The starting design is a nanobody set against TnpW, a transposon-encoded protein from unclassified Lachnospiraceae.

Target: MAQKYQIGDTAYIVESNRFIRDVKITKHIAGSYIIKFVDSGGGIRVHESRLFPSEEDANNMLKERAYHNSC

Starting nanobody: QVQLVESGGGSVQPGGSLRLSCVVSGYTSSIDQKGWFRQVPGKGLEWVSGIDPDNIVIYYADSVKGRFTISQDNAKNTVYLQMNSLKPEDTAMYYCAAIAFDDSLLSLDYYWGKGTQVTVSS

Backbone model:
């Protein structure tokens, strides 16, 4: 089971079901990551599955999920 | 909906202590983290500290590490920030935040309190 993100990587997280925020990976803890928001510097822990490796992936997911949820 | 109410702010001299409290109420059980942010007028929002609901992971900004202690009482849905050895640069509006992750949307939601003022000056 490979670690998906390395410390120092940029990843993306969705906020308020419409905004994509750049985050920096700062620590790995058993399937979770401590991330730091690039613009504000705030840190949170999130599970690997909640991060996107690219802005495009996050944007595509938002479009797909919004459609399914409204149906 | 989640509501947060902070208390415990005030004025103290340098070297003093304050204890902030934040009562979290509402309908969601999906809160992933609670924490504290602060803002000096004319500057950006600065993250201060965060705590997971299970008390397993606790984090501090470097500027407050060793001086501030975050804790929580899950039975009372309350998060605390014990601030010791306060300095003039700690002067700011302090905001309590709850961070919820919606697994169906894969999206973060932040819920904010109104803030409580902390002033450190002689």
């Amino acid at each position: 089971m490979a670690q998906k993100y390395q410390i120092g990587d940029t990843a993306y997280i969705v906020e308020s079901n419409r905004f994509i925020r750049d985050v920096k990976i700062t620590k790995h803890i058993a399937g979770s990551y401590i991330i730091k928001f690039v613009d504000s510097g705030g840190g949170i822990r999130v599970h690997e599955s909640r991060l996107f490796p690219s802005e495009e992936d996050a944007n595509n997911m938002l479009k797909e999920r919004a459609y399914h949820n409204s149906c | 909906q989640v509501q947060l109410v902070e208390s415990g702010g005030g004025s103290v001299q340098p070297g003093g202590s304050l204890r902030l409290s934040c009562v979290v109420s509402g309908y969601t059980s999906s809160i992933d983290q609670k924490g504290w942010f602060r803002q000096v007028p004319g500057k950006g929002l600065e993250w201060v500290s965060g705590i997971d609901p299970d008390n397993i992971v606790i984090y501090y900004a470097d500027s407050v590490k060793g001086r501030f202690t975050i804790s929580q009482d899950n039975a009372k849905n309350t998060v605390y920030l014990q601030m010791n050895s306060l300095k003039p640069e700690d002067t700011a509006m302090y905001y309590c935040a709850a961070i919820a992750f919606d697994d169906s949307l894969l999206s973060l939601d932040y819920y904010w309190g109104k803030g409580t003022q902390v002033t450190v000056s002689s």

Numbering runs sequentially along each chain, without an antibody scheme. The nanobody's CDR3 loop lies along target residues Ile13 to Asn17 and reaches the helical Arg50, while CDR1, CDR2 and the framework meet the strands carrying target Ile34 and Gly41 to Arg45. All structures and binding changes here are computed predictions, not observations.

Each design mutates the template, the best design so far, and is compared with it. Mutated residues are always the nanobody's.

## Position 103

Q: What does glutamate in place of Asp103, in CDR3, do?

A: The design is expected to be a weaker binder. Asp103 forms a salt bridge with target Arg50, and the mutant cannot be placed reliably. The charge is unchanged, so side-chain length probably matters.

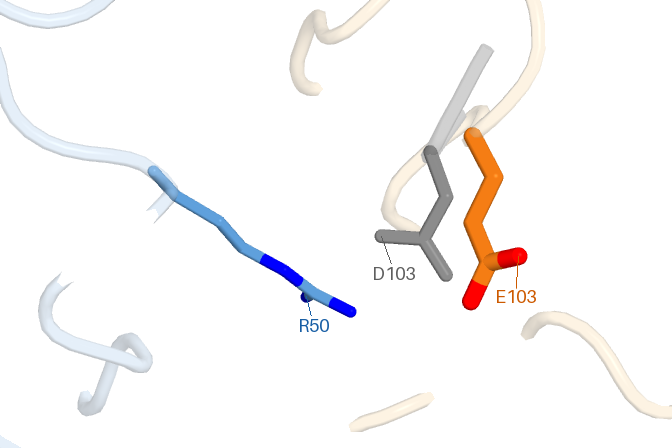
Glutamate replaces Asp103 near target Arg50, with the old side chain gray, the new orange and the target blue. In every panel, a dashed line is a polar contact in that particular model; a bond that most other predictions lack is treated as absent in the text.

## Positions 101 and 106

Q: What about tyrosine in place of Phe101 and glycine in place of Leu106, both in CDR3?

A: Weaker binding is expected. Phe101 rests against target Ile13 and Arg50, and Leu106 against target Phe52. The mutant's position is uncertain; either the added hydroxyl or the missing leucine side chain could be responsible.

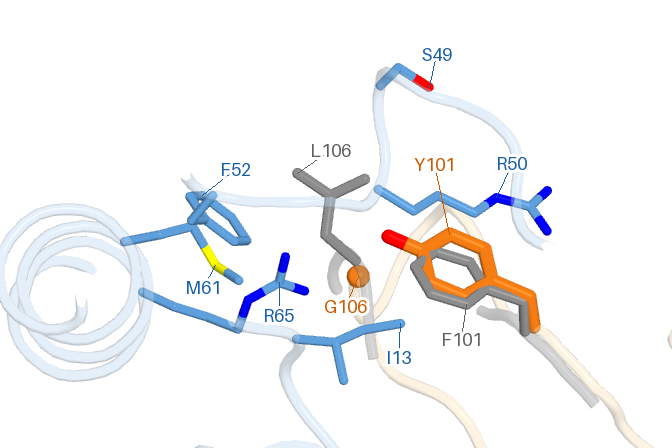
Tyr101 and Gly106 appear with target Ile13, Arg50 and Phe52.

## Positions 109 and 110

Q: How does CDR3 take asparagine in place of Asp109 and proline in place of Tyr110?

A: This should be a weaker binder. Asp109 only grazes target Ser16, while Tyr110 lies against target Glu15. No dependable arrangement emerges, perhaps because proline removes the aromatic ring and constrains the backbone.

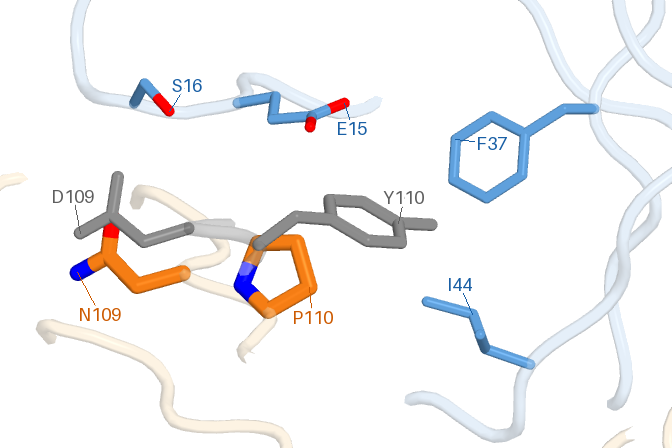
Asn109 and Pro110 appear with target Glu15 and Ser16.

## Positions 105 and 108

Q: What follows from glutamine in place of Leu105 and glutamate in place of Leu108, in CDR3?

A: A much weaker binder is expected. Leu105 touches target Asn17, and Leu108 nestles among target Ile13, Glu15, Phe37 and Ile44. The new complex is unresolved, but a charge in that largely oily site is a plausible cause.

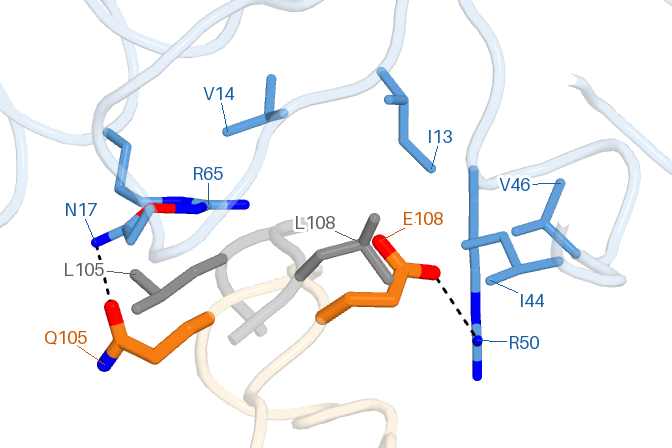
Gln105 and Glu108 appear with target Ile13, Asn17 and Ile44.

## Positions 105 and 106

Q: And glutamate in place of Leu105 with glycine in place of Leu106?

A: The prediction is a weaker binder, with no trustworthy placement. Removing the leucines that meet target Asn17 and Phe52 may cost nonpolar contact, though their shares cannot be separated.

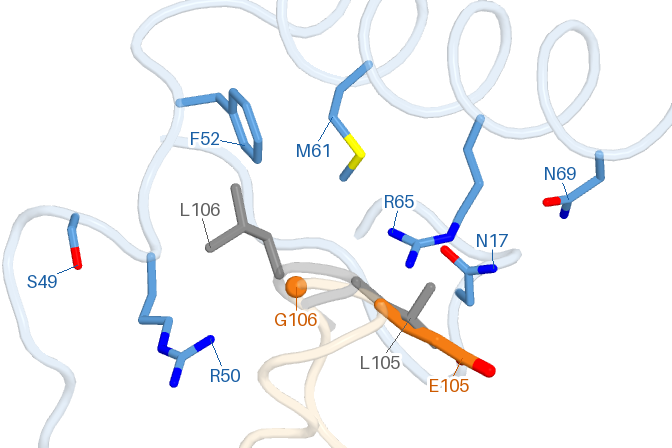
Glu105 and Gly106 appear with target Asn17 and Phe52.

## Position 109

Q: What does tyrosine in place of Asp109 do?

A: It is expected to make a stronger binder. Tyrosine settles against target Ser16, which aspartate hardly reaches, and its broad ring probably covers this loop better. Ser107 and Leu108 lose contact with target Val14 and Ile13, respectively. Tyr109 joins the template.

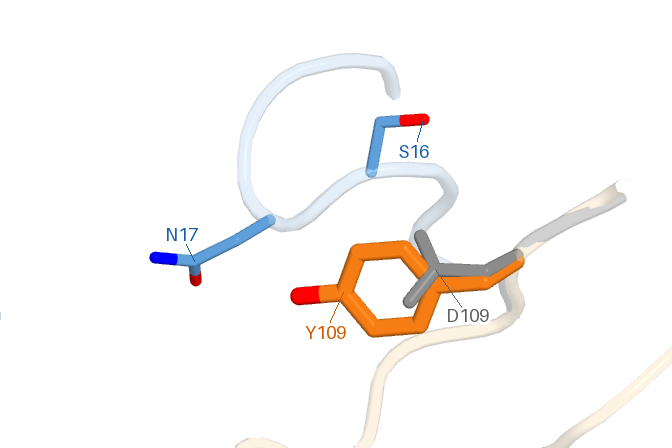
Tyr109 appears with target Ser16 and Asn17.

## Positions 59 and 106

Q: What about phenylalanine in place of Tyr59, in CDR2, and methionine in place of Leu106?

A: Stronger binding is predicted. Phe59 keeps target Ile34 and adds Gly43 and Ile44. Leu106 only skims the target in this template, whereas flexible methionine fits against target Arg50, Phe52 and Met61. Ser107 also regains target Val14, although Leu108 leaves target Ile44. Either mutation may supply the gain, and both carry forward.

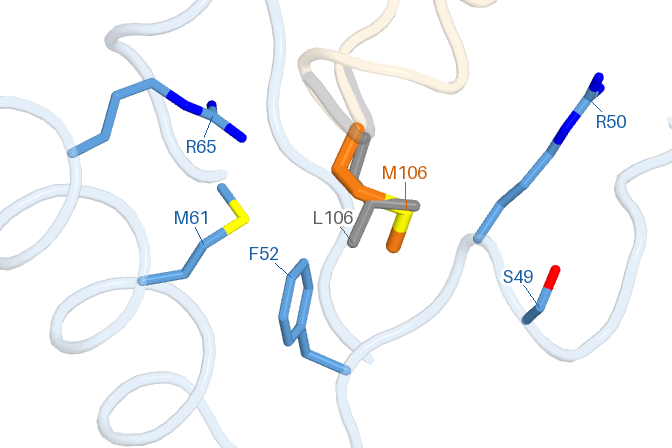
Met106 appears with target Arg50, Phe52 and Met61.

## Positions 101 and 109

Q: What comes of valine in place of Phe101 and glutamate in place of Tyr109?

A: The pair is expected to give a far weaker binder. Gone are the rings that meet target Ile13, Arg50 and Ser16. Lost surface contact is a reasonable guess, though the mutant's placement is unclear.

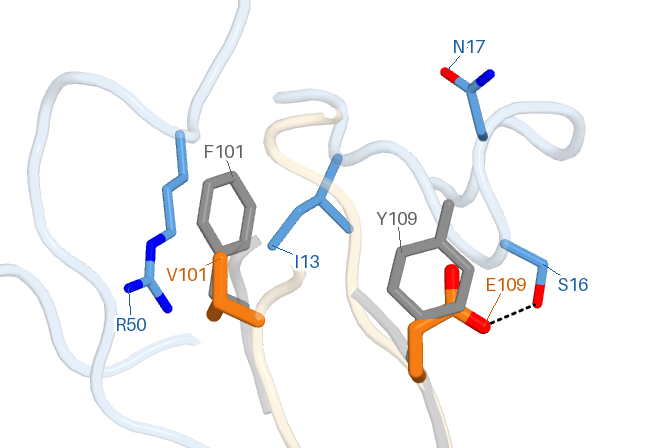
Val101 and Glu109 appear with target Ile13, Ser16 and Arg50.

## Positions 107 and 109

Q: How does CDR3 fare with threonine in place of Ser107 and aspartate in place of Tyr109?

A: Expected binding is about the same, so the template stays. Threonine retains a hydroxyl and the hydrogen bonds to the target backbone at Val14, Ser16 and Asn17. Asp109 scarcely reaches Ser16, and Tyr110 trades a hydrogen bond with target Arg21 for one with Glu15. Threonine may offset the lost ring, or that ring may matter less now.

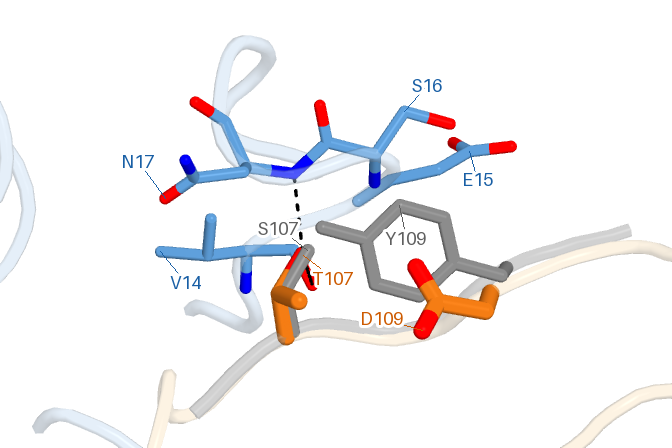
Thr107 and Asp109 appear with target Val14, Ser16 and Asn17.

## Position 101

Q: What does leucine in place of Phe101 do?

A: A far weaker binder is predicted, and its position is uncertain. Greasiness alone seems insufficient: a flat ring may be needed to cover both target Ile13 and Arg50.

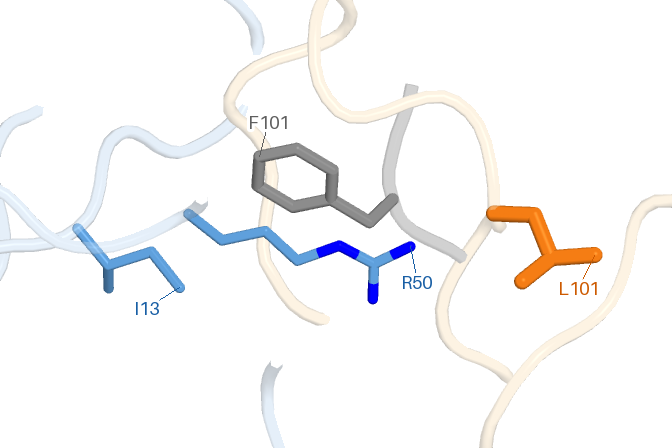
Leu101, overlaid on the template's pose, appears with target Ile13 and Arg50.

## Position 101 again

Q: And asparagine in place of Phe101?

A: This is expected to be a much weaker binder. No reliable complex emerges, but a small polar amide is presumably a poor substitute for a ring against target Ile13 and Arg50.

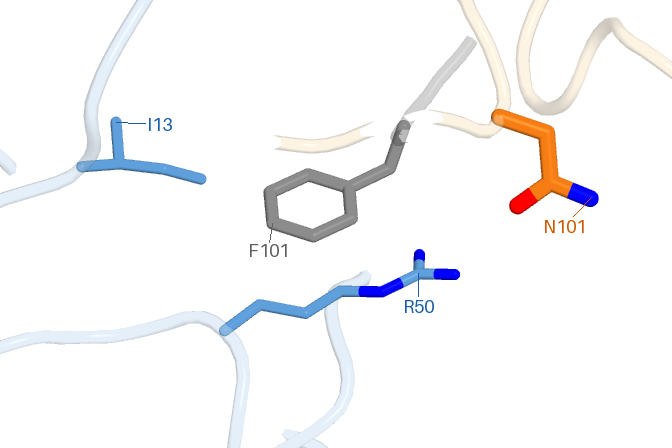
Asn101, overlaid on the template's pose, appears with target Ile13 and Arg50.

## Position 108

Q: What happens with lysine in place of Leu108?

A: Predicted binding is far weaker. Leu108 contacts target Ile13, Glu15 and Phe37, and its backbone hydrogen-bonds with those of target Val14 and Ser16. The mutant cannot be located with confidence. Despite the acidic Glu15, this site apparently prefers a nonpolar occupant.

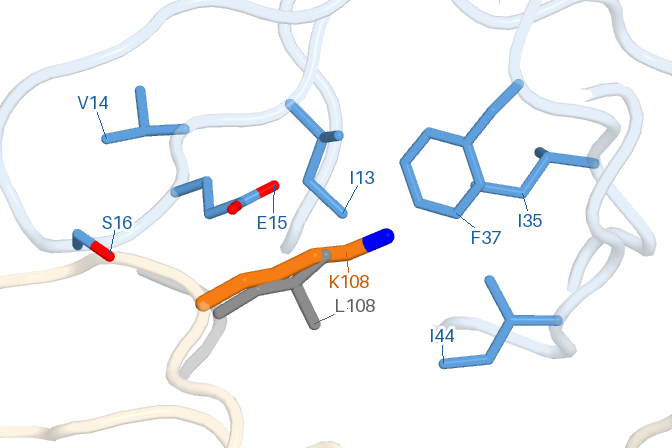
Lys108, overlaid on the template's pose, appears with target Ile13, Glu15 and Phe37.

## Positions 103 and 106

Q: What about glutamine in place of Asp103 and glutamate in place of Met106?

A: The expectation is a weaker binder. Neutral Gln103 gives up the salt bridge to target Arg50. Glu106 forms one with target Arg65, but abandons methionine's contacts with Arg50, Phe52 and Met61. Phe101 also leaves target Ile13. The new charge pair seems too little compensation.

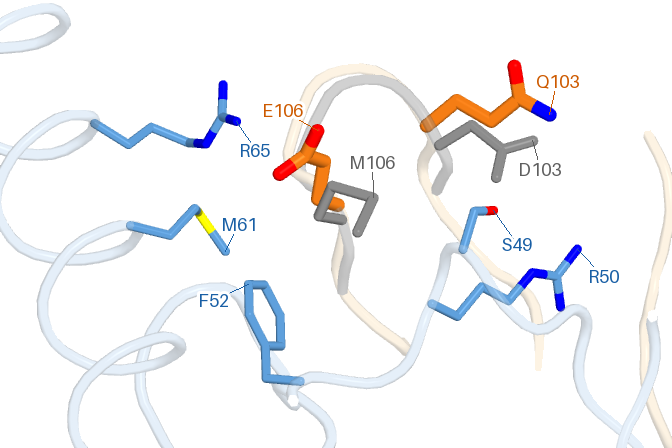
Gln103 and Glu106 appear with target Arg50, Phe52, Met61 and Arg65.

## Positions 59 and 110

Q: What follows from glycine in place of Phe59 and isoleucine in place of Tyr110?

A: The design should be a weaker binder. Glycine loses the ring's hold on target Ile34, Gly43 and Ile44. Isoleucine merely brushes target Glu15 and lacks the hydroxyl to bond with target Arg21. Nanobody Ile58 picks up Gly43 and Ile44, apparently without repaying the losses.

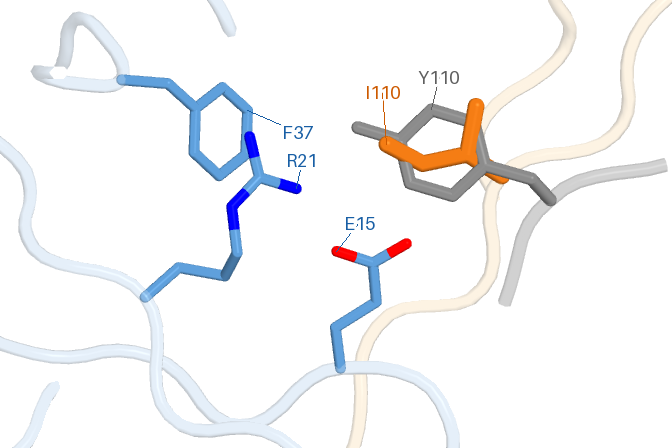
Ile110 appears with target Glu15, Arg21 and Phe37.

## Positions 101 and 107

Q: How about isoleucine in place of Phe101 and valine in place of Ser107?

A: Together they are expected to make a much weaker binder. The ring against target Ile13 and Arg50 disappears, as does the hydroxyl facing the target backbone around Ser16. Either could matter, and the resulting arrangement is uncertain.

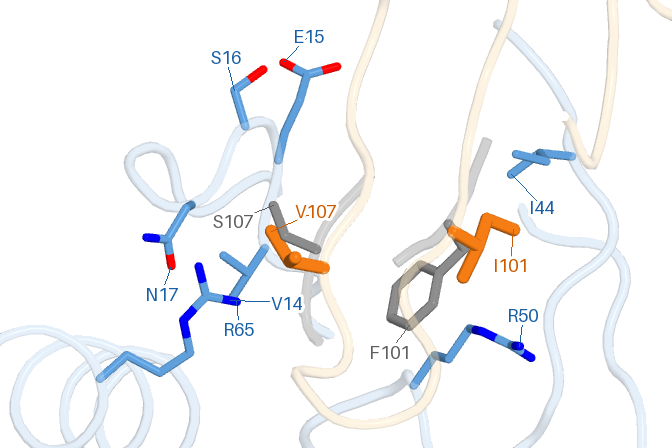
Ile101 and Val107 appear with target Val14, Ser16, Asn17 and Arg50.

## Positions 32 and 100

Q: What comes of isoleucine in place of Asp32, in CDR1, and threonine in place of Ala100, in CDR3?

A: A stronger binder is expected, and both mutations enter the template. Asp32's salt bridge with target Arg50 gives way to glancing contact with target Ile44, Arg45, Val46 and Arg50. Position 100 makes no lasting contact either way. The contacts do not explain the gain.

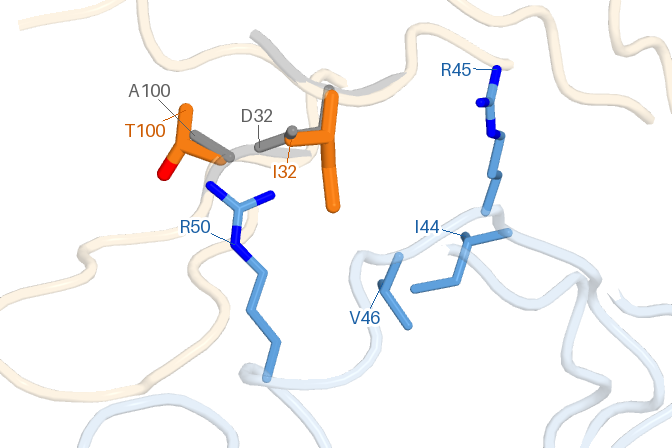
Ile32 and Thr100 appear with target Ile44, Arg45, Val46 and Arg50.

## Positions 59 and 106 again

Q: What about leucine in place of both Phe59 and Met106?

A: Expected binding hardly changes, and the template stays. Leu59 keeps target Ile34 and Gly43 but loses Ile44; Leu106 keeps target Phe52 and Met61 but loses Arg50. Both sites seem to tolerate another sizeable nonpolar residue.

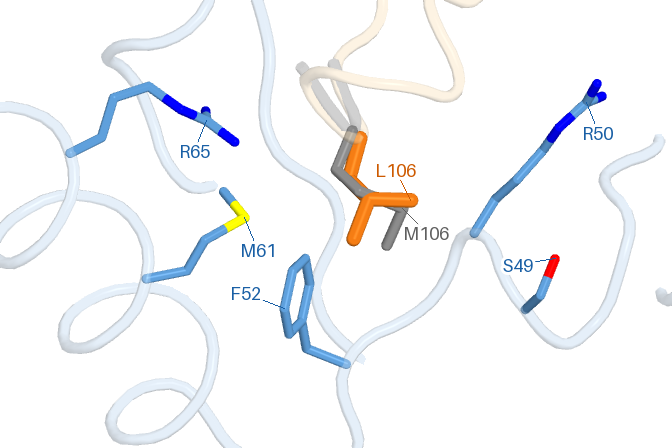
Leu106 appears with target Arg50, Phe52 and Met61.

## Positions 103 and 108

Q: What happens with glutamine in place of Asp103 and phenylalanine in place of Leu108?

A: This is predicted to be a weaker binder. Gln103 loses the salt bridge to target Arg50. Phe108 keeps its backbone bonds and target Ile13, but shifts from target Glu15, Phe37 and Ile44 to Val46 and Arg50, while Phe101 loses Ile13. Lost charge, crowding or both may be responsible.

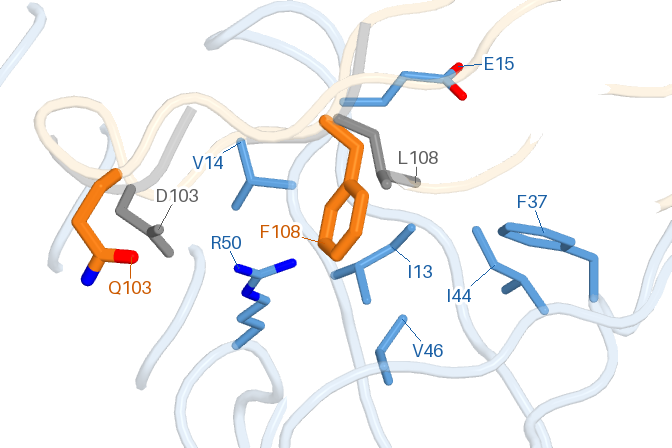
Gln103 and Phe108 appear with target Ile13, Phe37, Val46 and Arg50.

## What the target favors

The best design carries Ile32, Phe59, Thr100, Met106 and Tyr109, and is expected to be a far stronger binder than the start, with a confidently modelled interface.

Final nanobody: QVQLVESGGGSVQPGGSLRLSCVVSGYTSSIIQKGWFRQVPGKGLEWVSGIDPDNIVIFYADSVKGRFTISQDNAKNTVYLQMNSLKPEDTAMYYCAAITFDDSLMSLYYYWGKGTQVTVSS

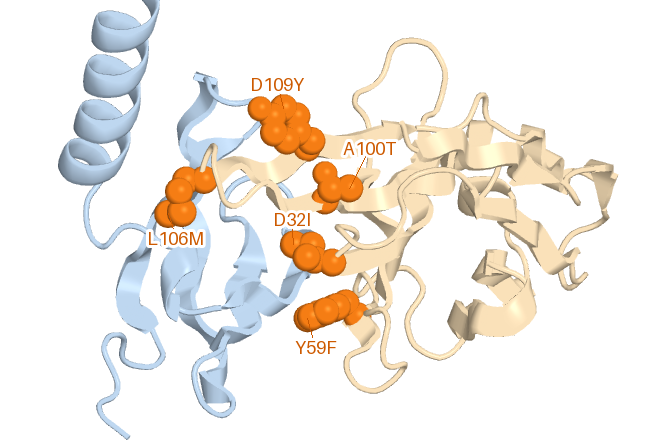
The final complex shows the target in pale blue, the nanobody in pale orange and the mutated side chains as orange spheres.

The predictions favor a CDR3 anchored by Phe101 against target Ile13 and Arg50, Asp103 paired with Arg50, and Leu108 among target Ile13, Phe37 and Ile44. Serine or threonine at 107 bonds to the target backbone, and Tyr110 meets target Glu15 and Arg21. Tyr109 against target Ser16 helps in at least one setting.

Sizeable nonpolar residues suit position 59, beside target Ile34, and position 106, beside target Phe52 and Met61. Ile32 and Thr100 are favored as a pair, for unclear reasons.

The predictions argue most clearly against removing the ring at 101, placing a charge at 108 or lengthening Asp103. On evidence from paired mutations only, they also discourage neutralizing 103, glycine at 59 or 106, and giving up Tyr110.